# Designing a minibinder around a loop phenylalanine on a sugar epimerase

The residue that gives this site its character is a phenylalanine in one of the target's loops. In the starting model, three phenylalanines from a single binder helix gathered around it. The target is a nucleoside-diphosphate sugar epimerase from Corynebacterium sp. 13CS0277 (possibly one domain of it), and the binder is a 90-residue minibinder. All structures and binding changes here are a computational model's predictions; nothing was observed in an experiment.

Target sequence: MGVRWAAMTQTVLIFGAHGRVARLATPLLAERGCKVLGVIRQPAHAEDVRADGAEPMLVDALSMNVDELAALMEPADVVVWSAGAAGRGGAEMTMAVDRDLALRVAEAAARTGTRLIMVSFVRMAVPAEHPLRTYSVAKRAADAGIRDLGYHEGLRYVILGPTALSDEPATGIAVIAEGDTAAAATPTSRALVAQVIAHYALQDDLPCVTVDFSDGVQATAEVLP

Starting binder sequence: MSRYTLTLERDDDGRVTVTVRVTDTGEVVLSFTFDPDEFFEENSGLSHAEIARKVMAEYGADPDDDELLYYLFLLFFFLSFADFDDGFVM

Predicted starting complex, target first:
């Protein structure tokens, strides 16, 4: 079964293109006929990103303002945020990357009419004293800012809230209701996250909601909003 | 206020040291150092809660200590989102 509209190429810009989720998402997108532009910060990662099927873009995204980011994403139909400080550089770097840069990217997407797929994490309680609390604070602030841009500036987006990530093969999916603590304990394969990214990247619009999920038994196309 | 204080330090080689202390006394309950990539590979197939229980058992912590279990679960949860090959987008 061929899809005739597939002759129209979607251009996908991925922040964090050498990350484990993105390296699984890029081949799925390329296989489906997307042009993928992969943002990296290390020249050594370019070969891997190219092998995945993306054009590597070596830029210092952290130093870019909203206007520069908007220029960068001008060719893109959709931008994927799959990046983070990964705990490096302490709380200051976590806030600079996971909150501030993510929000500058979201603001740029709003200005250019680019759709945003945000890889976040499942909504769950994190004790104030936990050393990785800053990561949660940053991601929750970015999520809230994205929702605000959707409401006030017309940003089209989806916020993906996977549970803890595993390298197990993907299964079906389970959508998790906010506050369902027991469901949030089930891991999410990185391969499933990549499949969900590809699912939304191929759509003409996005539902402007948060989707928390894990691996499960349901078909992805049947349960995702 | 939490019974435990958990600290995490990362060295230049990417190894992570976790130390859990009793908040009121400063007494160390457990401390361990690991390479995250090796650690998650060695524990492949386990959920993050199962890994937390395994660590608690290895270090002699009370298996019914749900607060410690949750703290360690969250540690491994958030470390699973870390890309230790690339610390941040440039």

That loop residue is the target's Phe121. The binder's third helix set Phe77, Phe78 and Phe81 against it, with Leu74 reaching Met124, Val126, Pro127 and His130 further along. At the edges, binder Asp37 formed a salt bridge with target Arg20, and binder His48 sat by Ala164 and Pro187. Each variant below was built on the best design so far, which I'll call the template.

## The third helix and the loop that follows it

The first variant put lysine in place of Tyr70, on the binder's third helix. With that mutation in place, the binder appeared to underperform the template, according to the model. Tyr70 had packed against target Pro127 and hydrogen-bonded through its side chain to the backbone of Ala125. Lysine kept only the proline contact, and binder His48 lost its hydrogen bond to the backbone of Leu165. Probably a charged, non-aromatic chain was a poorer partner for this mostly apolar patch. The template stayed as it was.

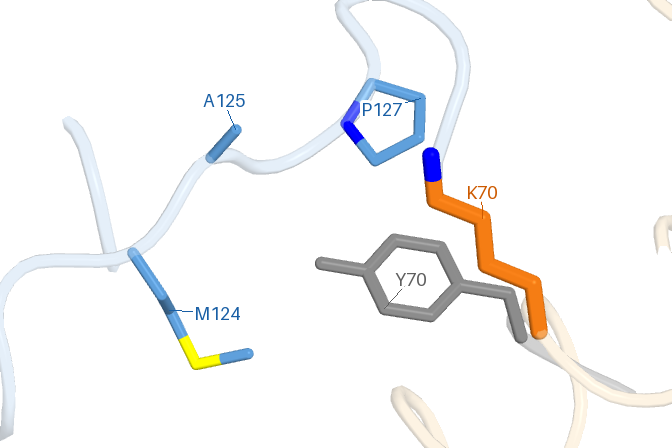
Close-up of lysine in place of binder Tyr70, with the old side chain in gray, the new one in orange and target residues Met124, Ala125 and Pro127 in blue. The close-ups each come from a single predicted structure, whose polar contacts are dashed; only those that persist from model to model count as bonds in the text.

Next, methionine replaced both Ala82 and Asp83, in the loop just after that helix. This variant was predicted to engage the target more strongly than the template did. Ala82 had touched only target Ala86; Met82 also reached Leu132 and Tyr135. Position 83 went from marginal contact to none that held steady. The longer apolar side chain at 82 may have helped, but the two mutations came together, so neither can claim the gain. Both were carried forward.

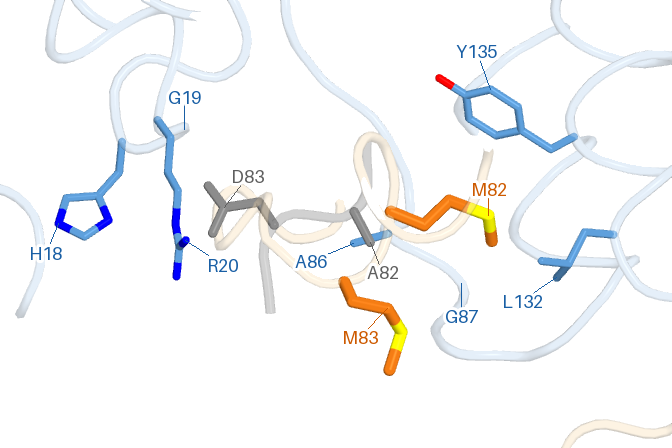
Close-up of methionine in place of binder Ala82 and Asp83, with target residues His18, Gly19, Arg20, Ala86, Gly87, Leu132 and Tyr135.

Then came histidine in place of Phe81, at the end of the helix. I'd call it a winner for binding the target, as far as the prediction goes. Phe81 had packed on Phe121, Tyr135, Pro162, Thr163, Ala164 and Leu165. His81 kept Phe121, Tyr135 and Leu165, and its side chain gained a hydrogen bond to the backbone of Thr163. Histidine is both aromatic and polar, which plausibly let it trade some packing for that bond. It joined the template.

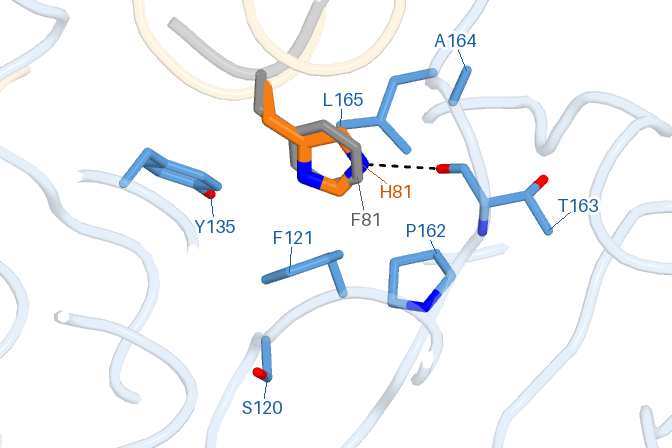
Close-up of histidine in place of binder Phe81, with target residues Ser120, Phe121, Tyr135, Pro162, Thr163, Ala164 and Leu165.

I also have a variant with phenylalanine in place of both Tyr71, on the helix, and Met82, in the loop; its modelled binding dropped by a wide margin. Phe71 still packed on target Pro127 and His130 but lost the side-chain hydrogen bond Tyr71 had made to Glu129, as expected without a hydroxyl. Phe82 kept Met82's contacts and added Gly87. The lost bond may have mattered, though the pair can't be separated and the contacts look too similar to explain so large a fall. The template was unchanged.

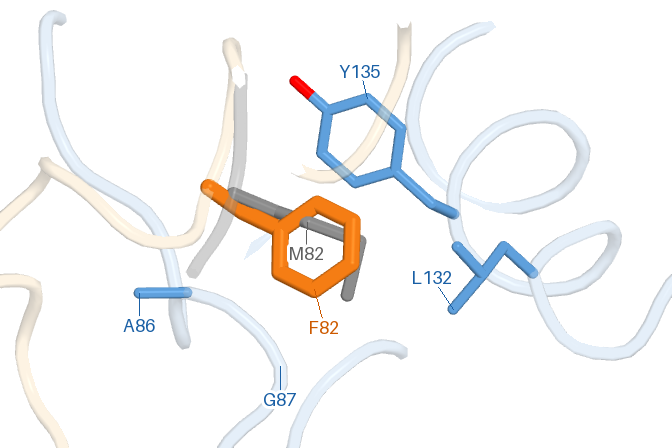
Close-up of phenylalanine in place of binder Met82, with target residues Ala86, Gly87, Leu132 and Tyr135.

The following binder carried valine in place of Leu75, on the helix, and aspartate in place of Met83, restoring the starting residue there. It was predicted to outperform the template. Position 75 only grazed His130 and Leu132 before and after. Met83 had scarcely met the target, whereas Asp83 formed a salt bridge with Arg20, hydrogen-bonded to that residue's backbone and packed on Gly19. Opposite charges suggest a reason at 83, but valine's share is unknown. Both mutations were kept.

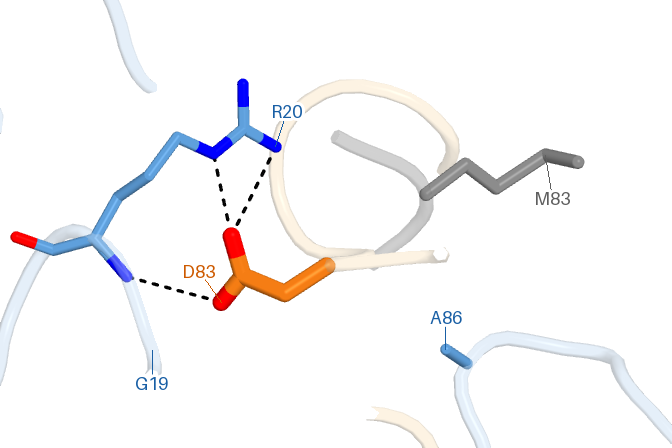
Close-up of aspartate in place of binder Met83, the old binder laid onto the new pose, with target residues Gly19, Arg20 and Ala86.

## Ser80, beside Leu165 and Arg190

With phenylalanine in place of Ser80, near the end of the helix, the binder appeared to fall far short of the template in predicted binding. Ser80 had packed on Leu165, hydrogen-bonded to its backbone through the side chain, and made a backbone hydrogen bond to Arg190. Phe80 held only glancing contact with both. Nearby, Gly45, Ser47 and His48 each lost a contact too. A large apolar ring was probably a poor stand-in for a small polar residue here. The mutation was dropped.

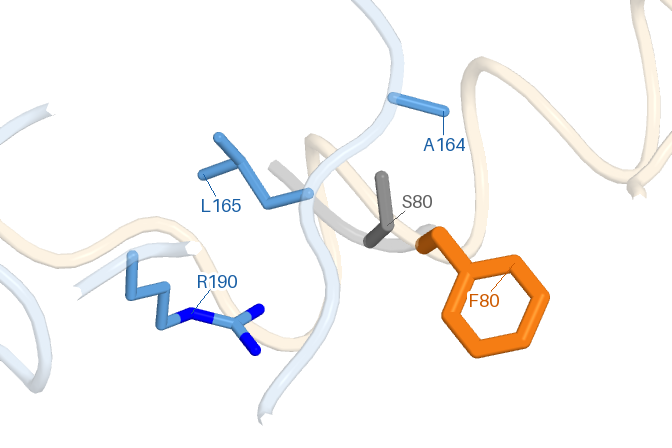
Close-up of phenylalanine in place of binder Ser80, with target residues Ala164, Leu165 and Arg190.

Tryptophan in place of the same Ser80 gave a variant predicted to engage the target much less strongly than the template did. The model could not settle on a trustworthy placement for this complex, so there are no new contacts worth interpreting. Tryptophan's size is a likely problem, in line with phenylalanine at this position. The template kept its serine.

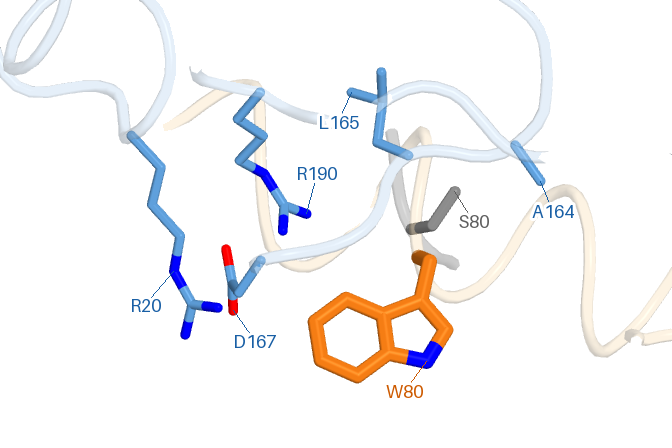
Close-up of tryptophan in place of binder Ser80, with target residues Arg20, Ala164, Leu165, Asp167 and Arg190.

## Phe77 and Leu74, mid-helix

Another variant had isoleucine in place of Phe77, on the helix, and arginine in place of Met90, the binder's last residue. I'd call the pair a clear loser for predicted binding. Phe77 had packed on Phe121, Val122, Met124, Thr163 and Ala164; Ile77 kept only Met124 and Ala164. Residue 90 had little contact either way. The smaller, non-aromatic side chain at 77 is the likelier cause, although this variant alone couldn't prove it. Neither mutation was kept.

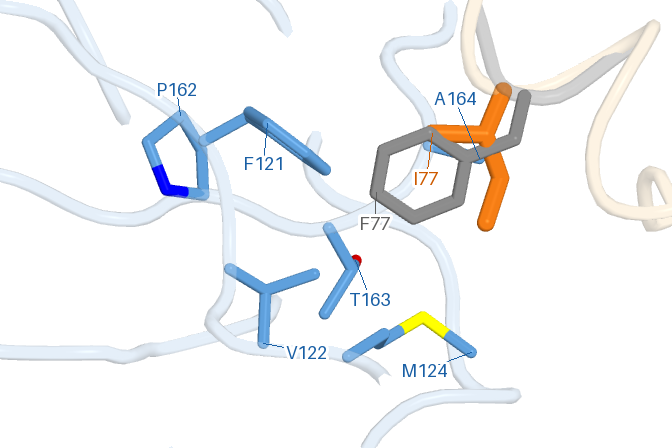
Close-up of isoleucine in place of binder Phe77, with target residues Phe121, Val122, Met124, Pro162, Thr163 and Ala164.

I then looked at tyrosine in place of Leu74, one helical turn before Phe78; predicted binding dropped sharply. Tyr74 kept all of Leu74's packing, on Met124, Val126, Pro127 and His130, and even added a side-chain hydrogen bond to the backbone of Ala125. But Tyr70 lost its own bond to that backbone, and Ser47 and His48 both came away from Pro187. The bulkier residue may have disturbed its surroundings, though these contacts don't fully account for the size of the drop. Leu74 stayed.

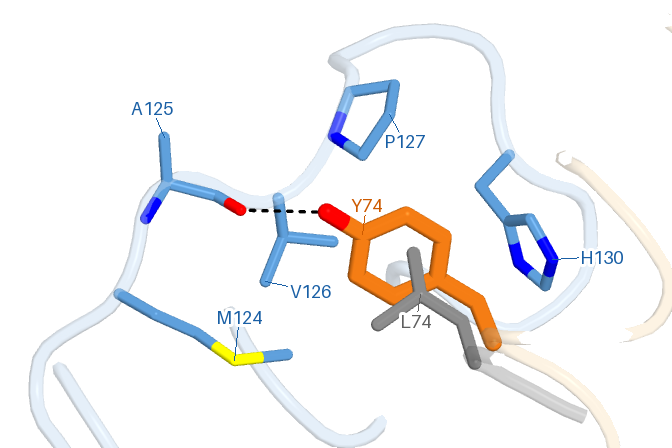
Close-up of tyrosine in place of binder Leu74, with target residues Met124, Ala125, Val126, Pro127 and His130.

## The C-terminal tail and the first strand

The next binder carried valine in place of Phe88, in the C-terminal loop, and roughly matched the template in predicted binding. Phe88 had packed on Arg41, Ala83, Val97 and Leu101, and Val88 held none of these steadily. Losing that many contacts without a predicted penalty suggests they contributed little, though the contacts themselves don't say why. The template was left alone.

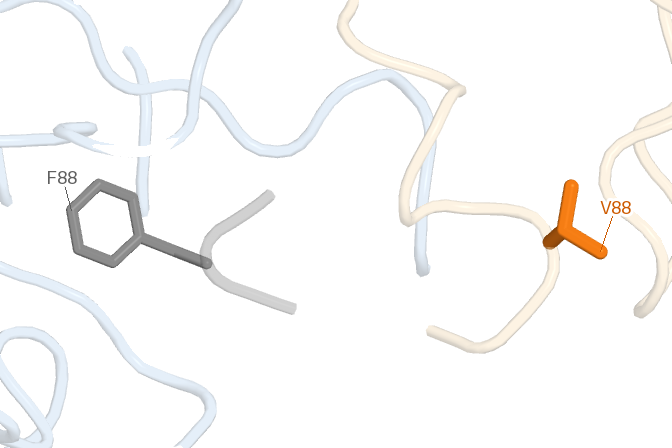
Close-up of valine in place of binder Phe88, the old binder laid onto the new pose, with no target residue close enough to be drawn.

With histidine in place of Phe88, the binder again appeared about level with the template, by the model's estimate. His88 had no steady contact with the target either. Elsewhere, binder Arg10 moved against target Arg88, a pairing of like charges. A polar ring thus fared much as the small apolar side chain had. Phe88 remained by default.

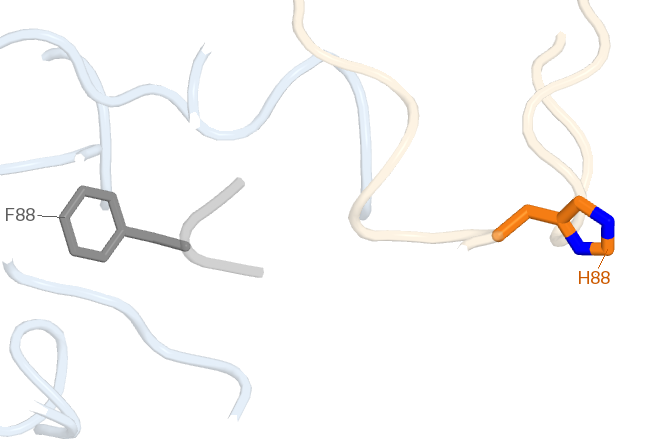
Close-up of histidine in place of binder Phe88, the old binder laid onto the new pose, with no target residue close enough to be drawn.

A variant with methionine in place of Leu6, on the first strand, and arginine in place of Met90 was predicted to engage the target about as strongly as the template did. Met6 packed on Pro131 just as Leu6 had, one flexible apolar side chain for another. Arg90 came near target Arg41, where like charges offer no obvious benefit. Because arginine at 90 was tolerated in this pair, it looks a less likely culprit in the earlier Phe77 variant. Neither mutation was carried forward.

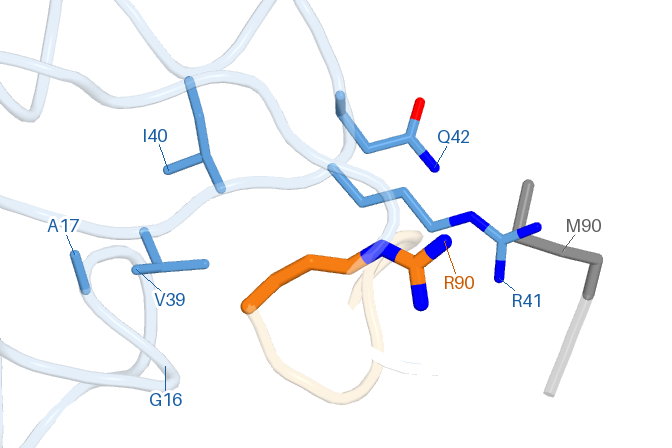
Close-up of arginine in place of binder Met90, the old binder laid onto the new pose, with target residues Gly16, Ala17, Val39, Ile40, Arg41 and Gln42.

For isoleucine in place of Leu8, on the same strand, plus aspartate in place of Phe84, in the loop, I'd say neutral for predicted binding. Ile8 kept Leu8's packing on Pro131 and Leu132. Phe84 had packed on Arg88 and made a backbone hydrogen bond to it; Asp84 instead packed on Arg20 and hydrogen-bonded to its backbone, while neighboring Asp83 lost its own bond there. One acidic residue perhaps just took over part of the other's role. The template did not change.

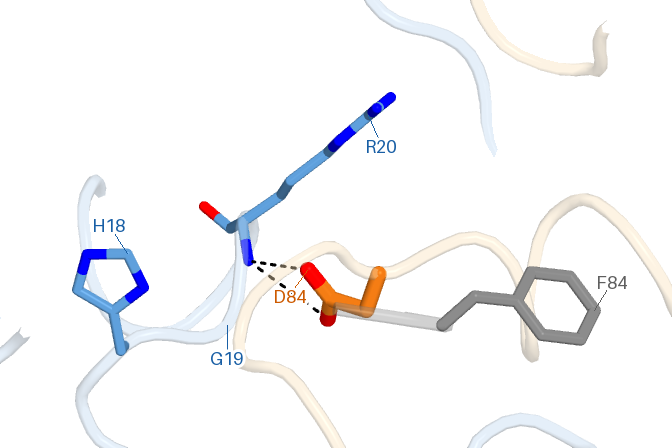
Close-up of aspartate in place of binder Phe84, the old binder laid onto the new pose, with target residues His18, Gly19 and Arg20.

## Val75, His48 and Leu74

Asparagine went in place of Val75, on the third helix, and modelled binding dropped heavily. Val75 had only brushed His130 and Leu132. Asn75 made a backbone hydrogen bond to His130, yet Phe73 and Leu74 lost their packing on Met124, and Ser47 left Pro187. A polar side chain may suit this spot badly, but the direct contacts don't explain such a large effect. Valine stayed.

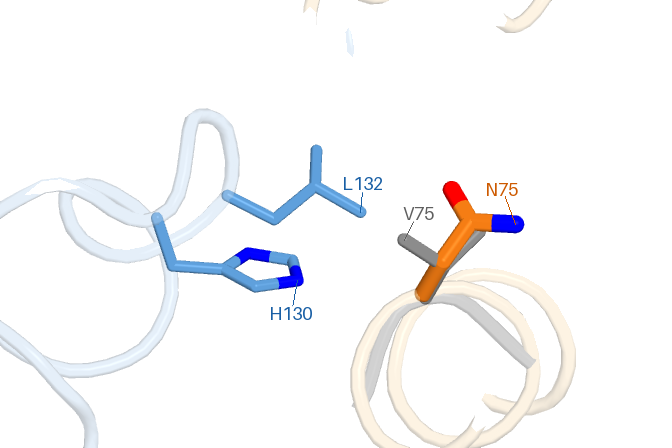
Close-up of asparagine in place of binder Val75, with target residues His130 and Leu132.

The next binder had phenylalanine in place of His48, at the second helix, and valine in place of Phe88. It was predicted to underperform the template. His48 had packed on Ala164 and Pro187 and hydrogen-bonded through its side chain to the backbone of Leu165; Phe48 kept only Ala164. Since valine at 88 had been neutral alone, the loss more likely came from position 48, where phenylalanine can't replace histidine's polar contact. Both were set aside.

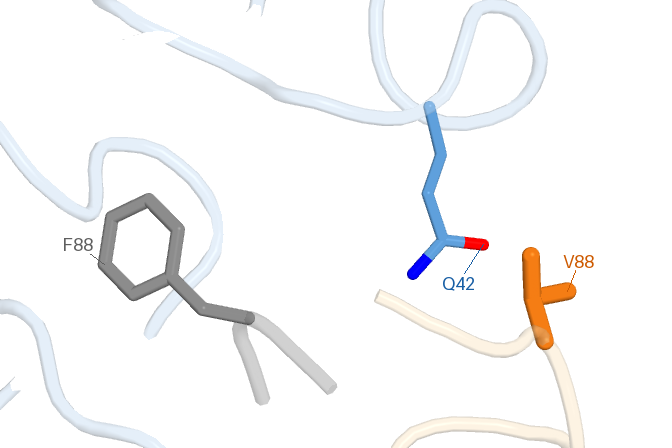
Close-up of valine in place of binder Phe88, the old binder laid onto the new pose, with target residue Gln42.

With tyrosine in place of Leu74 and glutamate in place of Asp86, in the C-terminal loop, the binder appeared to underperform the template by a wide margin in the model. Tyr74 again kept Leu74's packing and bonded to the Ala125 backbone, and again Ser47 and His48 lost Pro187. Glu86 kept His18 but lost Asp86's side-chain bond to the backbone of Gly19. Tyrosine at 74 had done as badly alone, so it probably accounts for much of the loss; glutamate's effect stays unknown. The template stood.

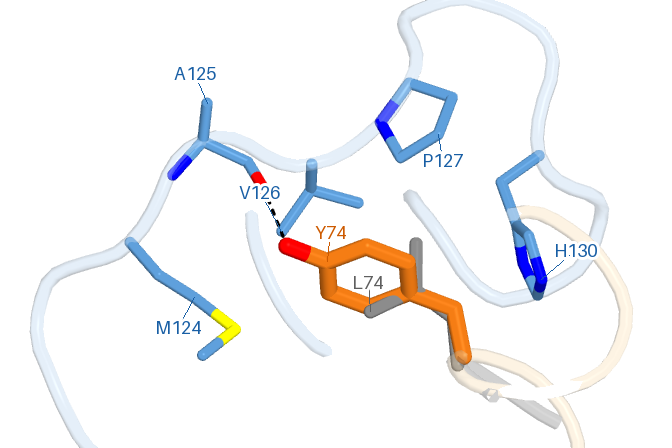
Close-up of tyrosine in place of binder Leu74, with target residues Met124, Ala125, Val126, Pro127 and His130.

## The final design

The best design overall was the one that gained Val75 and Asp83. It differed from the start by valine at 75, histidine at 81 and methionine at 82, and was predicted to bind far better than the start.

Final binder sequence: MSRYTLTLERDDDGRVTVTVRVTDTGEVVLSFTFDPDEFFEENSGLSHAEIARKVMAEYGADPDDDELLYYLFLVFFFLSHMDFDDGFVM

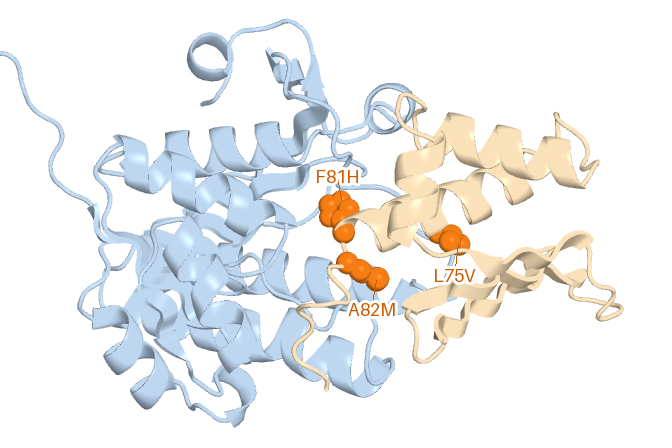
The whole final complex, with the target in pale blue, the binder in pale orange and the side chains that differ from the start as orange spheres.

## What this target wants from a binder

The predictions favor a mostly apolar third helix against Phe121 and the loop from Met124 to Leu132. Leucine suited 74, where tyrosine failed twice. An aromatic residue looks right at 77, though isoleucine was tried only in a pair. Tyrosine beat lysine at 70, and valine beat asparagine at 75.

Along the edge, polar side chains that also fit were favored: a small serine at 80, never a bulky aromatic; histidine at 81; and probably histidine at 48. Near Arg20, an acidic residue at 83 looks useful, and methionine at 82 is reasonable, but both arrived alongside other mutations. The outer positions were forgiving: 88 accepted valine or histidine, and the paired changes at 6, 8, 84 and 90 were tolerated. What to avoid, then, is bulk at 74 or 80 and polarity at 75, even where a new hydrogen bond seems to pay for it.